Interviewer: A tyrosine in a loop beside the target's helices lies against this nanobody's framework. What does the rest of the site ask for? The target is a bacterial DUF86 domain-containing protein: MRSEITDLALRDILHHIDLATEFVANTDLVVFKNDLRTLYAVTRCLEIISEASRRVANDVKIRHPSIGWRQIAAAGNVYRHDYEDVAAQMVWDTVHRALPALRAAVSRELADKLQSPVPPHTHRGTPPPPVDG

The starting nanobody, numbered sequentially, is: QVQLQESGGGLVQPGGSLRLSCAASGRTDDIPAMSWFRQAPGKEREFVAVALSLADRTFYADSVQGRFTVSRDDAKNTVYLQMNSLKPEDTAVYYCAILVEVDDGDVEEYWGQGTQVTVSS

Predicted starting complex, target first:
Amino acid sequence: MRSEITDLALRDILHHIDLATEFVANTDLVVFKNDLRTLYAVTRCLEIISEASRRVANDVKIRHPSIGWRQIAAAGNVYRHDYEDVAAQMVWDTVHRALPALRAAVSRELADKLQSPVPPHTHRGTPPPPVDG
Amino acid sequence: QVQLQESGGGLVQPGGSLRLSCAASGRTDDIPAMSWFRQAPGKEREFVAVALSLADRTFYADSVQGRFTVSRDDAKNTVYLQMNSLKPEDTAVYYCAILVEVDDGDVEEYWGQGTQVTVSS
């Protein structure tokens, strides 16, 4: 029972990594620092990612030891502190330097859970998926 | 609890250098951020530099960029501030501040008592 909470957390992480990446896709740091609306939107994505990472099961985290899971879990609360003009730089740096590796790990975990070779224990089994084949 | 012990302040001539240290002890298993702030007489406290554990990144206020270097030694739970090319306007009480992770990713903030840096002829 188990992994449903982790599956939902991994999907939340992936979704919000993709949103944060999209929000900064056509800009640079100078423009980003002066765009409070985008800064707040990306910061919120990082907070959601940080919170969701705390709900990922430890066995997943052990499979990806190069990911700083503890640092990610705390990161959303770090951005709230008064580091003045460098908050935008921190957020920008996280999106570009930390999220790609996290995305790769999360994507791999989600792909592995889709693999399910199940022999039927009855001759009828469940209906097969809709075919064009 | 967490205790911070700062050291390294003093009197130095313009153009000189000082190295500040701040050692954290107590319940310091994970420290997401180690930072320096300063407060000159009659002014509000201002950010100087921060060293994050995430991706080992450092960030600096514009007024010290290129002159100051923050670093951390996680084995000793110590943050350093190397201050070069010091100017009279760097005169202030310098404070160490850290964020310590508690359960569920929340952080608690701790402050040192400050160390005086005076840059004068």

Designer: That tyrosine, Tyr83, meets the binder's Phe37, Phe47 and Val50, while the CDRs reach across the helices. All structures and changes in binding here are computed, with no measurement to confirm them.

Interviewer: The first round pairs S35I in CDR1 with L52V in CDR2.

Designer: It ranks worse, so the parent sequence stays. Ile35 leans on the target's Tyr83 more than serine does, but the shorter Val52 nearly loses the target's Met90, and binder Val50 comes off Tyr83. Either mutation could be responsible.

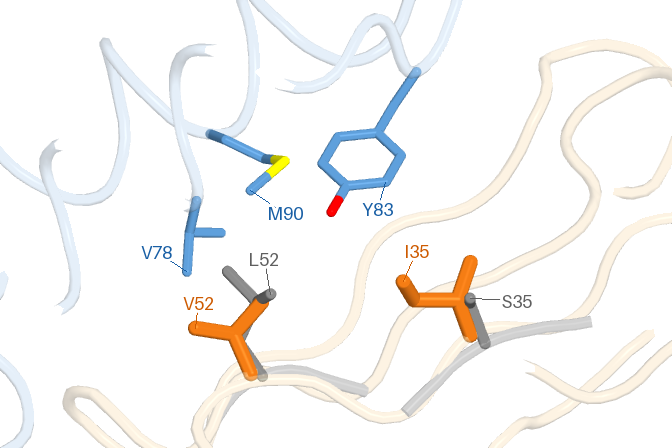
L52V and S35I near Val78, Tyr83 and Met90, with old side chains gray, new ones orange and target residues blue. Only one of the repeated predictions is pictured each time, with dashes for its possible hydrogen bonds; only those that persist from model to model count as bonds in the text.

Interviewer: What about E101M and E109K, both in CDR3?

Designer: The modelled interface improves, and both enter the parent sequence. Met101 trades a salt bridge to the target's Arg70 for packing against Arg70 and Ala74. Glu109 only grazes the target's His81, whereas Lys109 forms a salt bridge with its Asp82. Binder Ser35 also gains a hydrogen bond to Tyr83. Charge matching and nonpolar contact may both contribute.

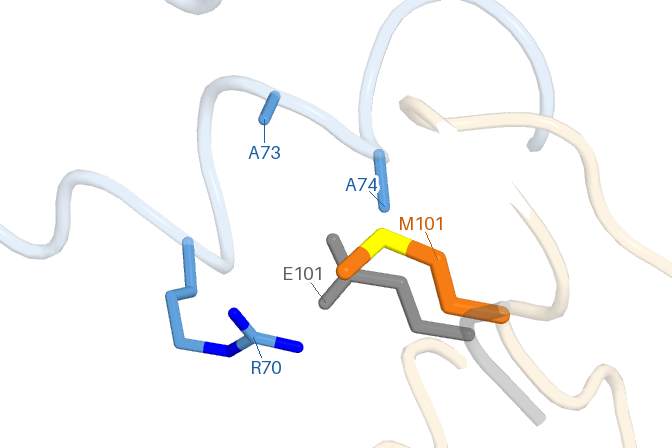
E101M beside the target's Arg70, Ala73 and Ala74.

Interviewer: Next, S53T in CDR2 and L99Y in CDR3?

Designer: The pair is predicted to be tolerated, without gain, and is not kept. Thr53 rests more fully on the target's Gln71. Tyr99 keeps leucine's contact with Val78, leaves His81, reaches Tyr83 and hydrogen-bonds to Asp82. Binder Phe59 and Val107 lose contacts, perhaps offsetting this.

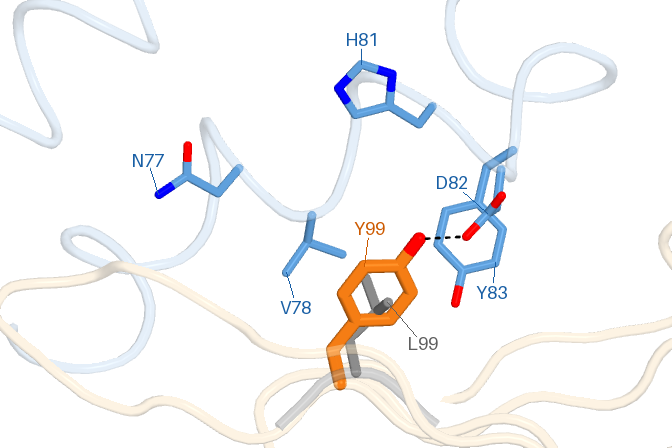
L99Y with the target's Val78, His81, Asp82 and Tyr83.

Interviewer: And F59W in CDR2?

Designer: The ranking hardly moves, so phenylalanine stays. Both rings cover the target's Val86, Gln89, Met90 and Asp93, so the larger one finds no new partner. Binder Ser35 loses its hydrogen bond to Tyr83.

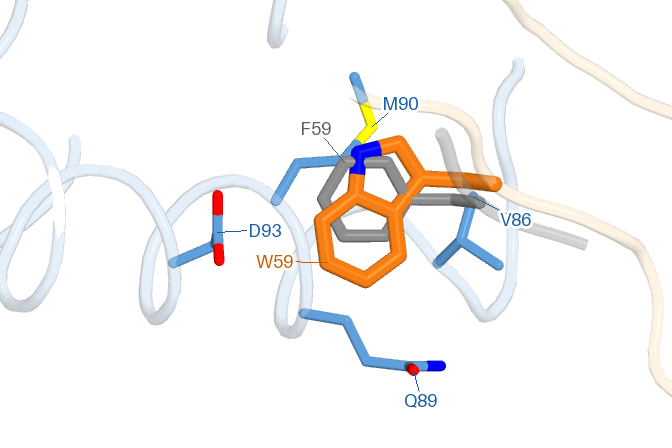
F59W against the target's Val86, Gln89, Met90 and Asp93.

Interviewer: How do L99D and D104N fare in CDR3?

Designer: They make a better predicted binder and are carried forward. Leu99 lies against the target's Val78 and His81; Asp99 instead touches and hydrogen-bonds to Tyr83, and binder Lys109 now bonds to that tyrosine too. Asn104 lacks aspartate's packing and backbone hydrogen bond with the target's Arg54. The polar network around Tyr83 is a plausible source of the gain.

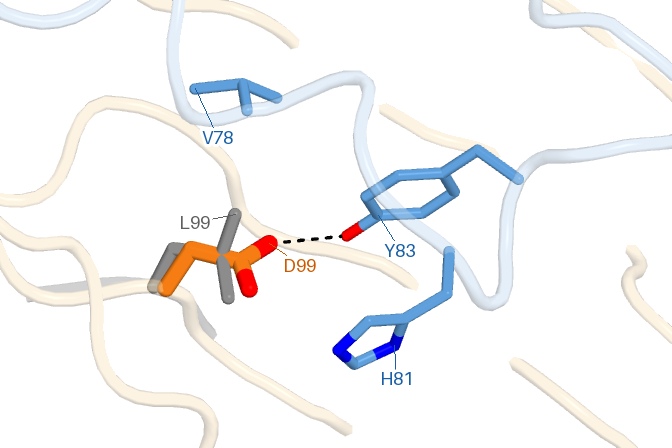
L99D near the target's Val78, His81 and Tyr83.

Interviewer: What does P32I do in CDR1?

Designer: It is predicted to be damaging, and proline stays. Both residues touch the target's Ala74 and Val78, so the contacts don't explain the drop.

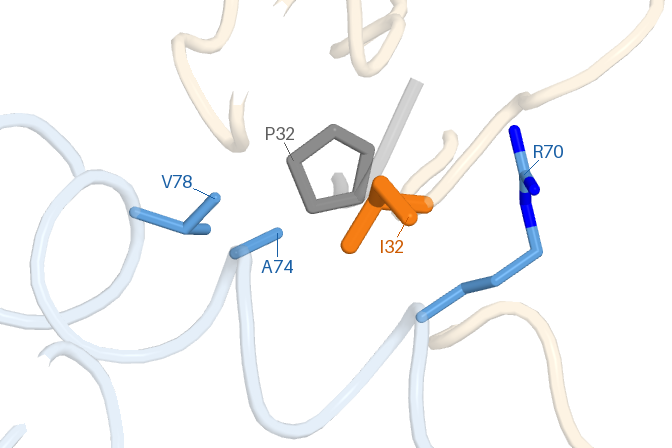
P32I beside the target's Arg70, Ala74 and Val78.

Interviewer: Then L52F in CDR2 with G105M in CDR3?

Designer: They rank level with the parent sequence, which stands. Phe52 adds the target's Ala75, Val78 and Tyr79 to leucine's Met90 contact. Met105 reaches Arg54 and keeps glycine's backbone hydrogen bond to Asn77. There seems to be room here, but filling it brings no predicted benefit.

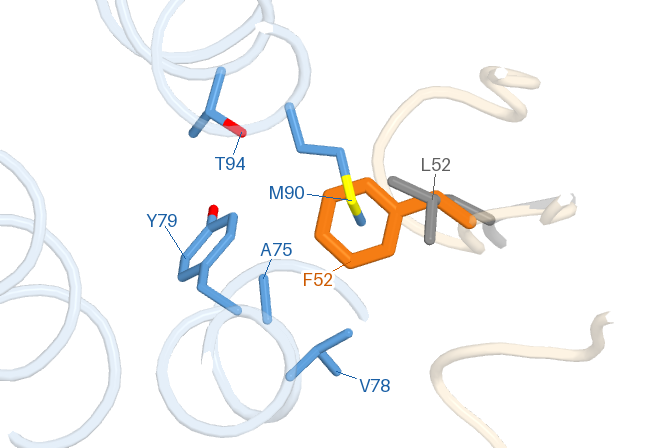
L52F among the target's Ala75, Val78, Tyr79 and Met90.

Interviewer: And L54Y in CDR2 with G105A?

Designer: The modelled interface deteriorates, and both are dropped. Tyr54 touches the target's Gln71 and Ala98, as leucine does, while Ala105 keeps the Asn77 bond and adds Arg54 and Ala73. With no contact lost, the cause is unclear.

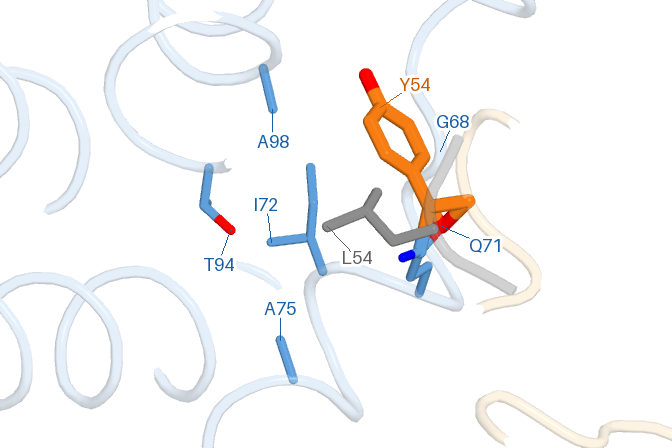
L54Y near the target's Gln71, Ile72 and Ala98.

Interviewer: What happens with R57M in CDR2?

Designer: It is predicted to stabilize the complex and joins the parent sequence. Arg57 has a salt bridge with the target's Asp93 but sits close to its positively charged Arg97. Methionine lies against both and adds Thr94. The binder's Ala55 backbone gains a hydrogen bond to Arg97, and Val50 reaches Met90. Relieving the repulsion apparently outweighs losing the bridge.

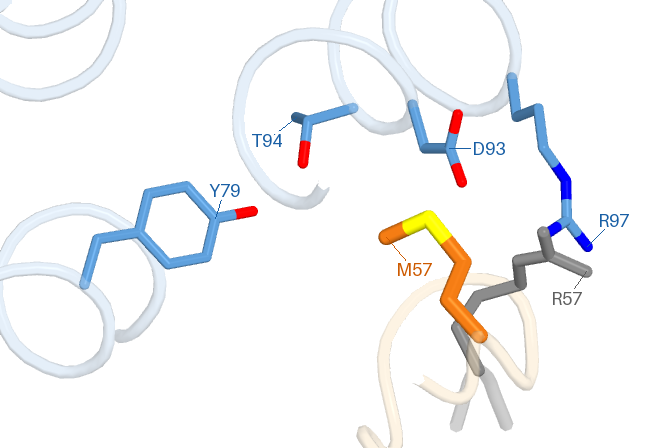
R57M with the target's Asp93, Thr94 and Arg97.

Interviewer: How about A55G, in the same loop?

Designer: The prediction is essentially unchanged, so alanine remains. Gly55 loses the backbone hydrogen bond and only brushes the target's Arg97, suggesting that this bond matters little alone.

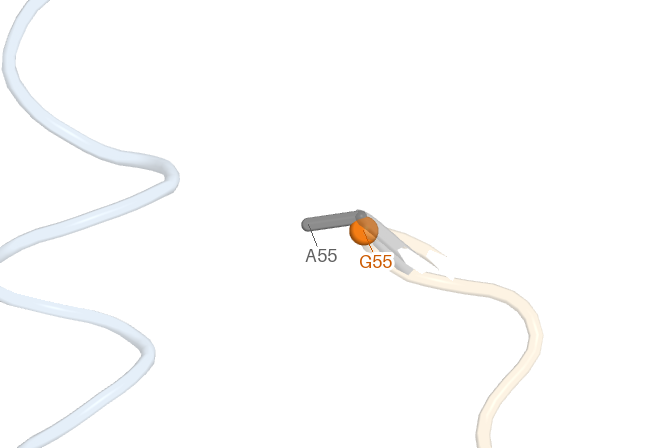
A55G, with no target residue close enough to be drawn.

Interviewer: And N104D, restoring the starting residue?

Designer: It makes no real difference to the ranking, and asparagine stays. In the current models both residues bond to the target's Arg54 through the backbone, which needs no particular side chain. This points to L99D as the useful half of the earlier pair.

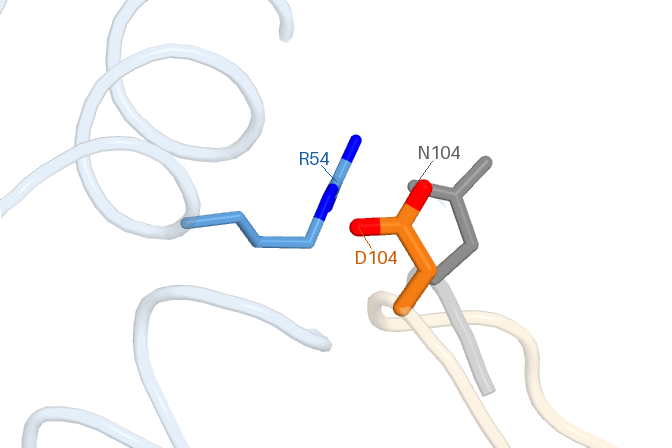
N104D beside the target's Arg54.

Interviewer: Next is L54M with K109F.

Designer: That gives a poorer predicted binder and is discarded. Met54 adds the target's Ile72 to leucine's contacts. Phe109 touches Asp82 and Tyr83 but cannot make lysine's salt bridge or hydrogen bond, and binder Asp99 now sits near the like-charged Asp82. Lysine may be balancing those acids, though L54M could share the blame.

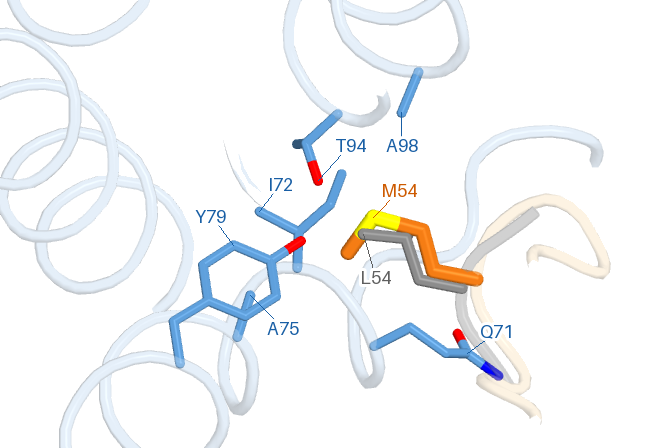
L54M among the target's Gln71, Ile72 and Ala98.

Interviewer: What about L54E alone?

Designer: It is predicted to destabilize the complex severely, so leucine stays. Glu54 scarcely reaches the target's Gln71 and Ala98, and binder Met57 loses Arg97. A carboxylate is costly to strip of water and probably suits this largely nonpolar spot poorly.

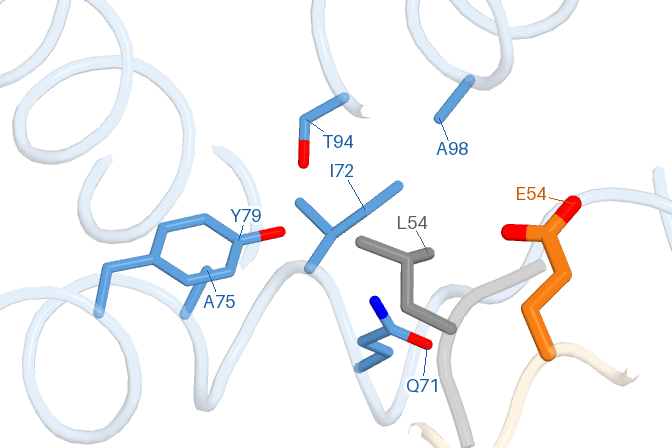
L54E near the target's Gln71, Ile72 and Ala98.

Interviewer: And P32I, on the present parent sequence?

Designer: This time it is predicted to be tolerated, though it is not adopted. Ile32 keeps the target's Ala74 and swaps Val78 for Gln71, while binder Ser53 loses its hydrogen bond to Gln71. Isoleucine helps in neither background, and its cost may depend on context.

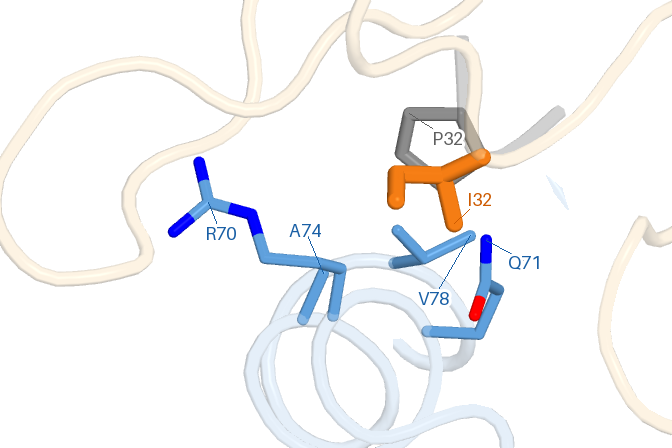
P32I with the target's Gln71, Ala74 and Val78.

Interviewer: How does L54F with F59R rank?

Designer: Far worse, and neither is kept. Phe54 adds the target's Ile72 and Thr94. Arg59 gains a salt bridge with Asp93, but loses the ring's Met90 contact and approaches Arg97. Binder Val50 loses Met90 too. This resembles the charge conflict of Arg57, although the round cannot separate the mutations.

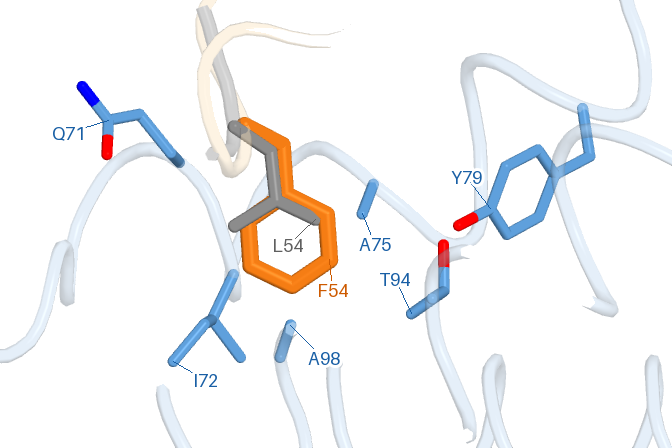
L54F among the target's Gln71, Ile72, Thr94 and Ala98.

Interviewer: What does A55D bring?

Designer: No clear change in rank, so the parent sequence holds. Asp55 keeps the backbone bond to the target's Arg97 and adds packing and a salt bridge, while binder Ser53 loses its Gln71 bond. Water may compete with the new ion pair, limiting its value.

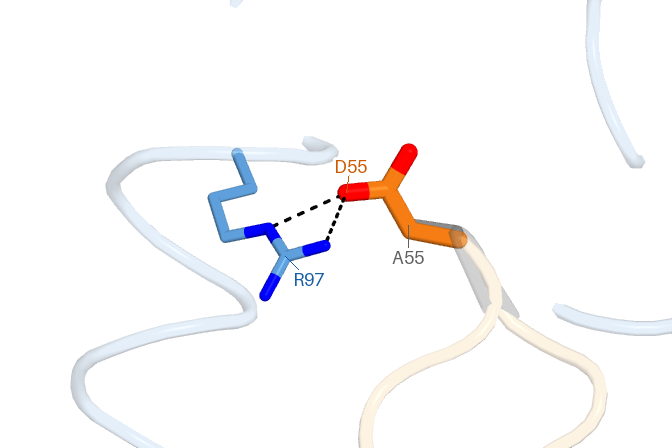
A55D beside the target's Arg97.

Interviewer: And D29F in CDR1 together with A55G?

Designer: The modelled interface neither improves nor deteriorates, and both are left out. Neither aspartate nor phenylalanine at binder position 29 engages the target consistently. Gly55 retains the backbone bond to Arg97 here, though binder Met57 loses the target's Thr94.

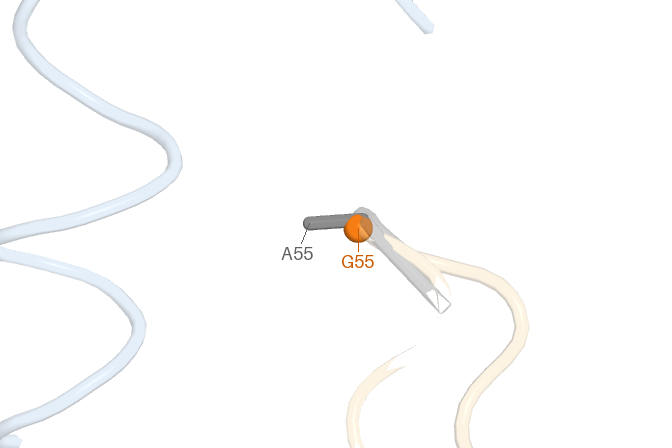
A55G, with no target residue near enough to show.

Interviewer: What about S53T by itself?

Designer: It ranks alongside the parent sequence, and serine stays. Threonine replaces a hydrogen bond to the target's Gln71 with packing against it, apparently an even trade.

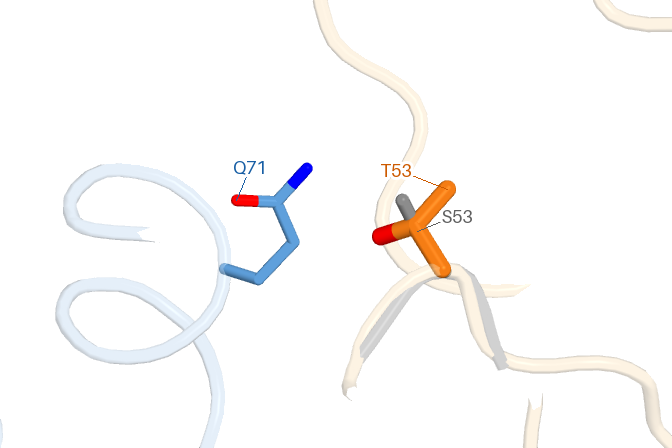
S53T beside the target's Gln71.

Interviewer: Which design comes out best overall?

Designer: The one carrying R57M, L99D, E101M, D104N and E109K, which ranks far better than the start and has a confidently predicted interface: QVQLQESGGGLVQPGGSLRLSCAASGRTDDIPAMSWFRQAPGKEREFVAVALSLADMTFYADSVQGRFTVSRDDAKNTVYLQMNSLKPEDTAVYYCAIDVMVDNGDVEKYWGQGTQVTVSS

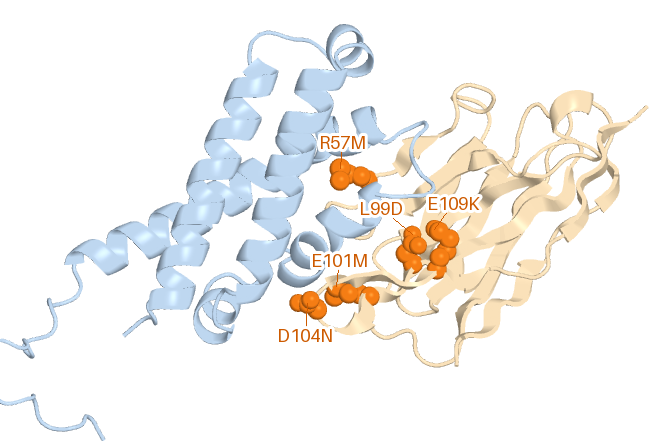
The final complex, with the target pale blue, the binder pale orange and side chains differing from the start as orange spheres.

Interviewer: So what does this target want from a binder?

Designer: The predictions favor surrounding the target's Tyr83 with both nonpolar and polar partners: Phe37, Phe47 and Val50 for packing, and Ser35, Asp99 and Lys109 for hydrogen bonds, with the lysine also pairing with the target's Asp82.

Along the helices they favor mostly uncharged side chains: Leu54 against Gln71 and Ala98, Met57 across Asp93, Thr94 and Arg97, an aromatic residue at 59 over Val86 and Met90, and Met101 against Arg70 and Ala74. Binder Asp30 keeps a salt bridge to Arg70, and the CDR3 backbone bonds to Arg54 and Asn77.

They argue against a positive charge near the target's Arg97, even one that reaches Asp93, and against glutamate at binder position 54. Every design replacing Leu54 ranks worse, though only glutamate appears alone. Extra bulk or an extra salt bridge does not by itself promise a better predicted binder.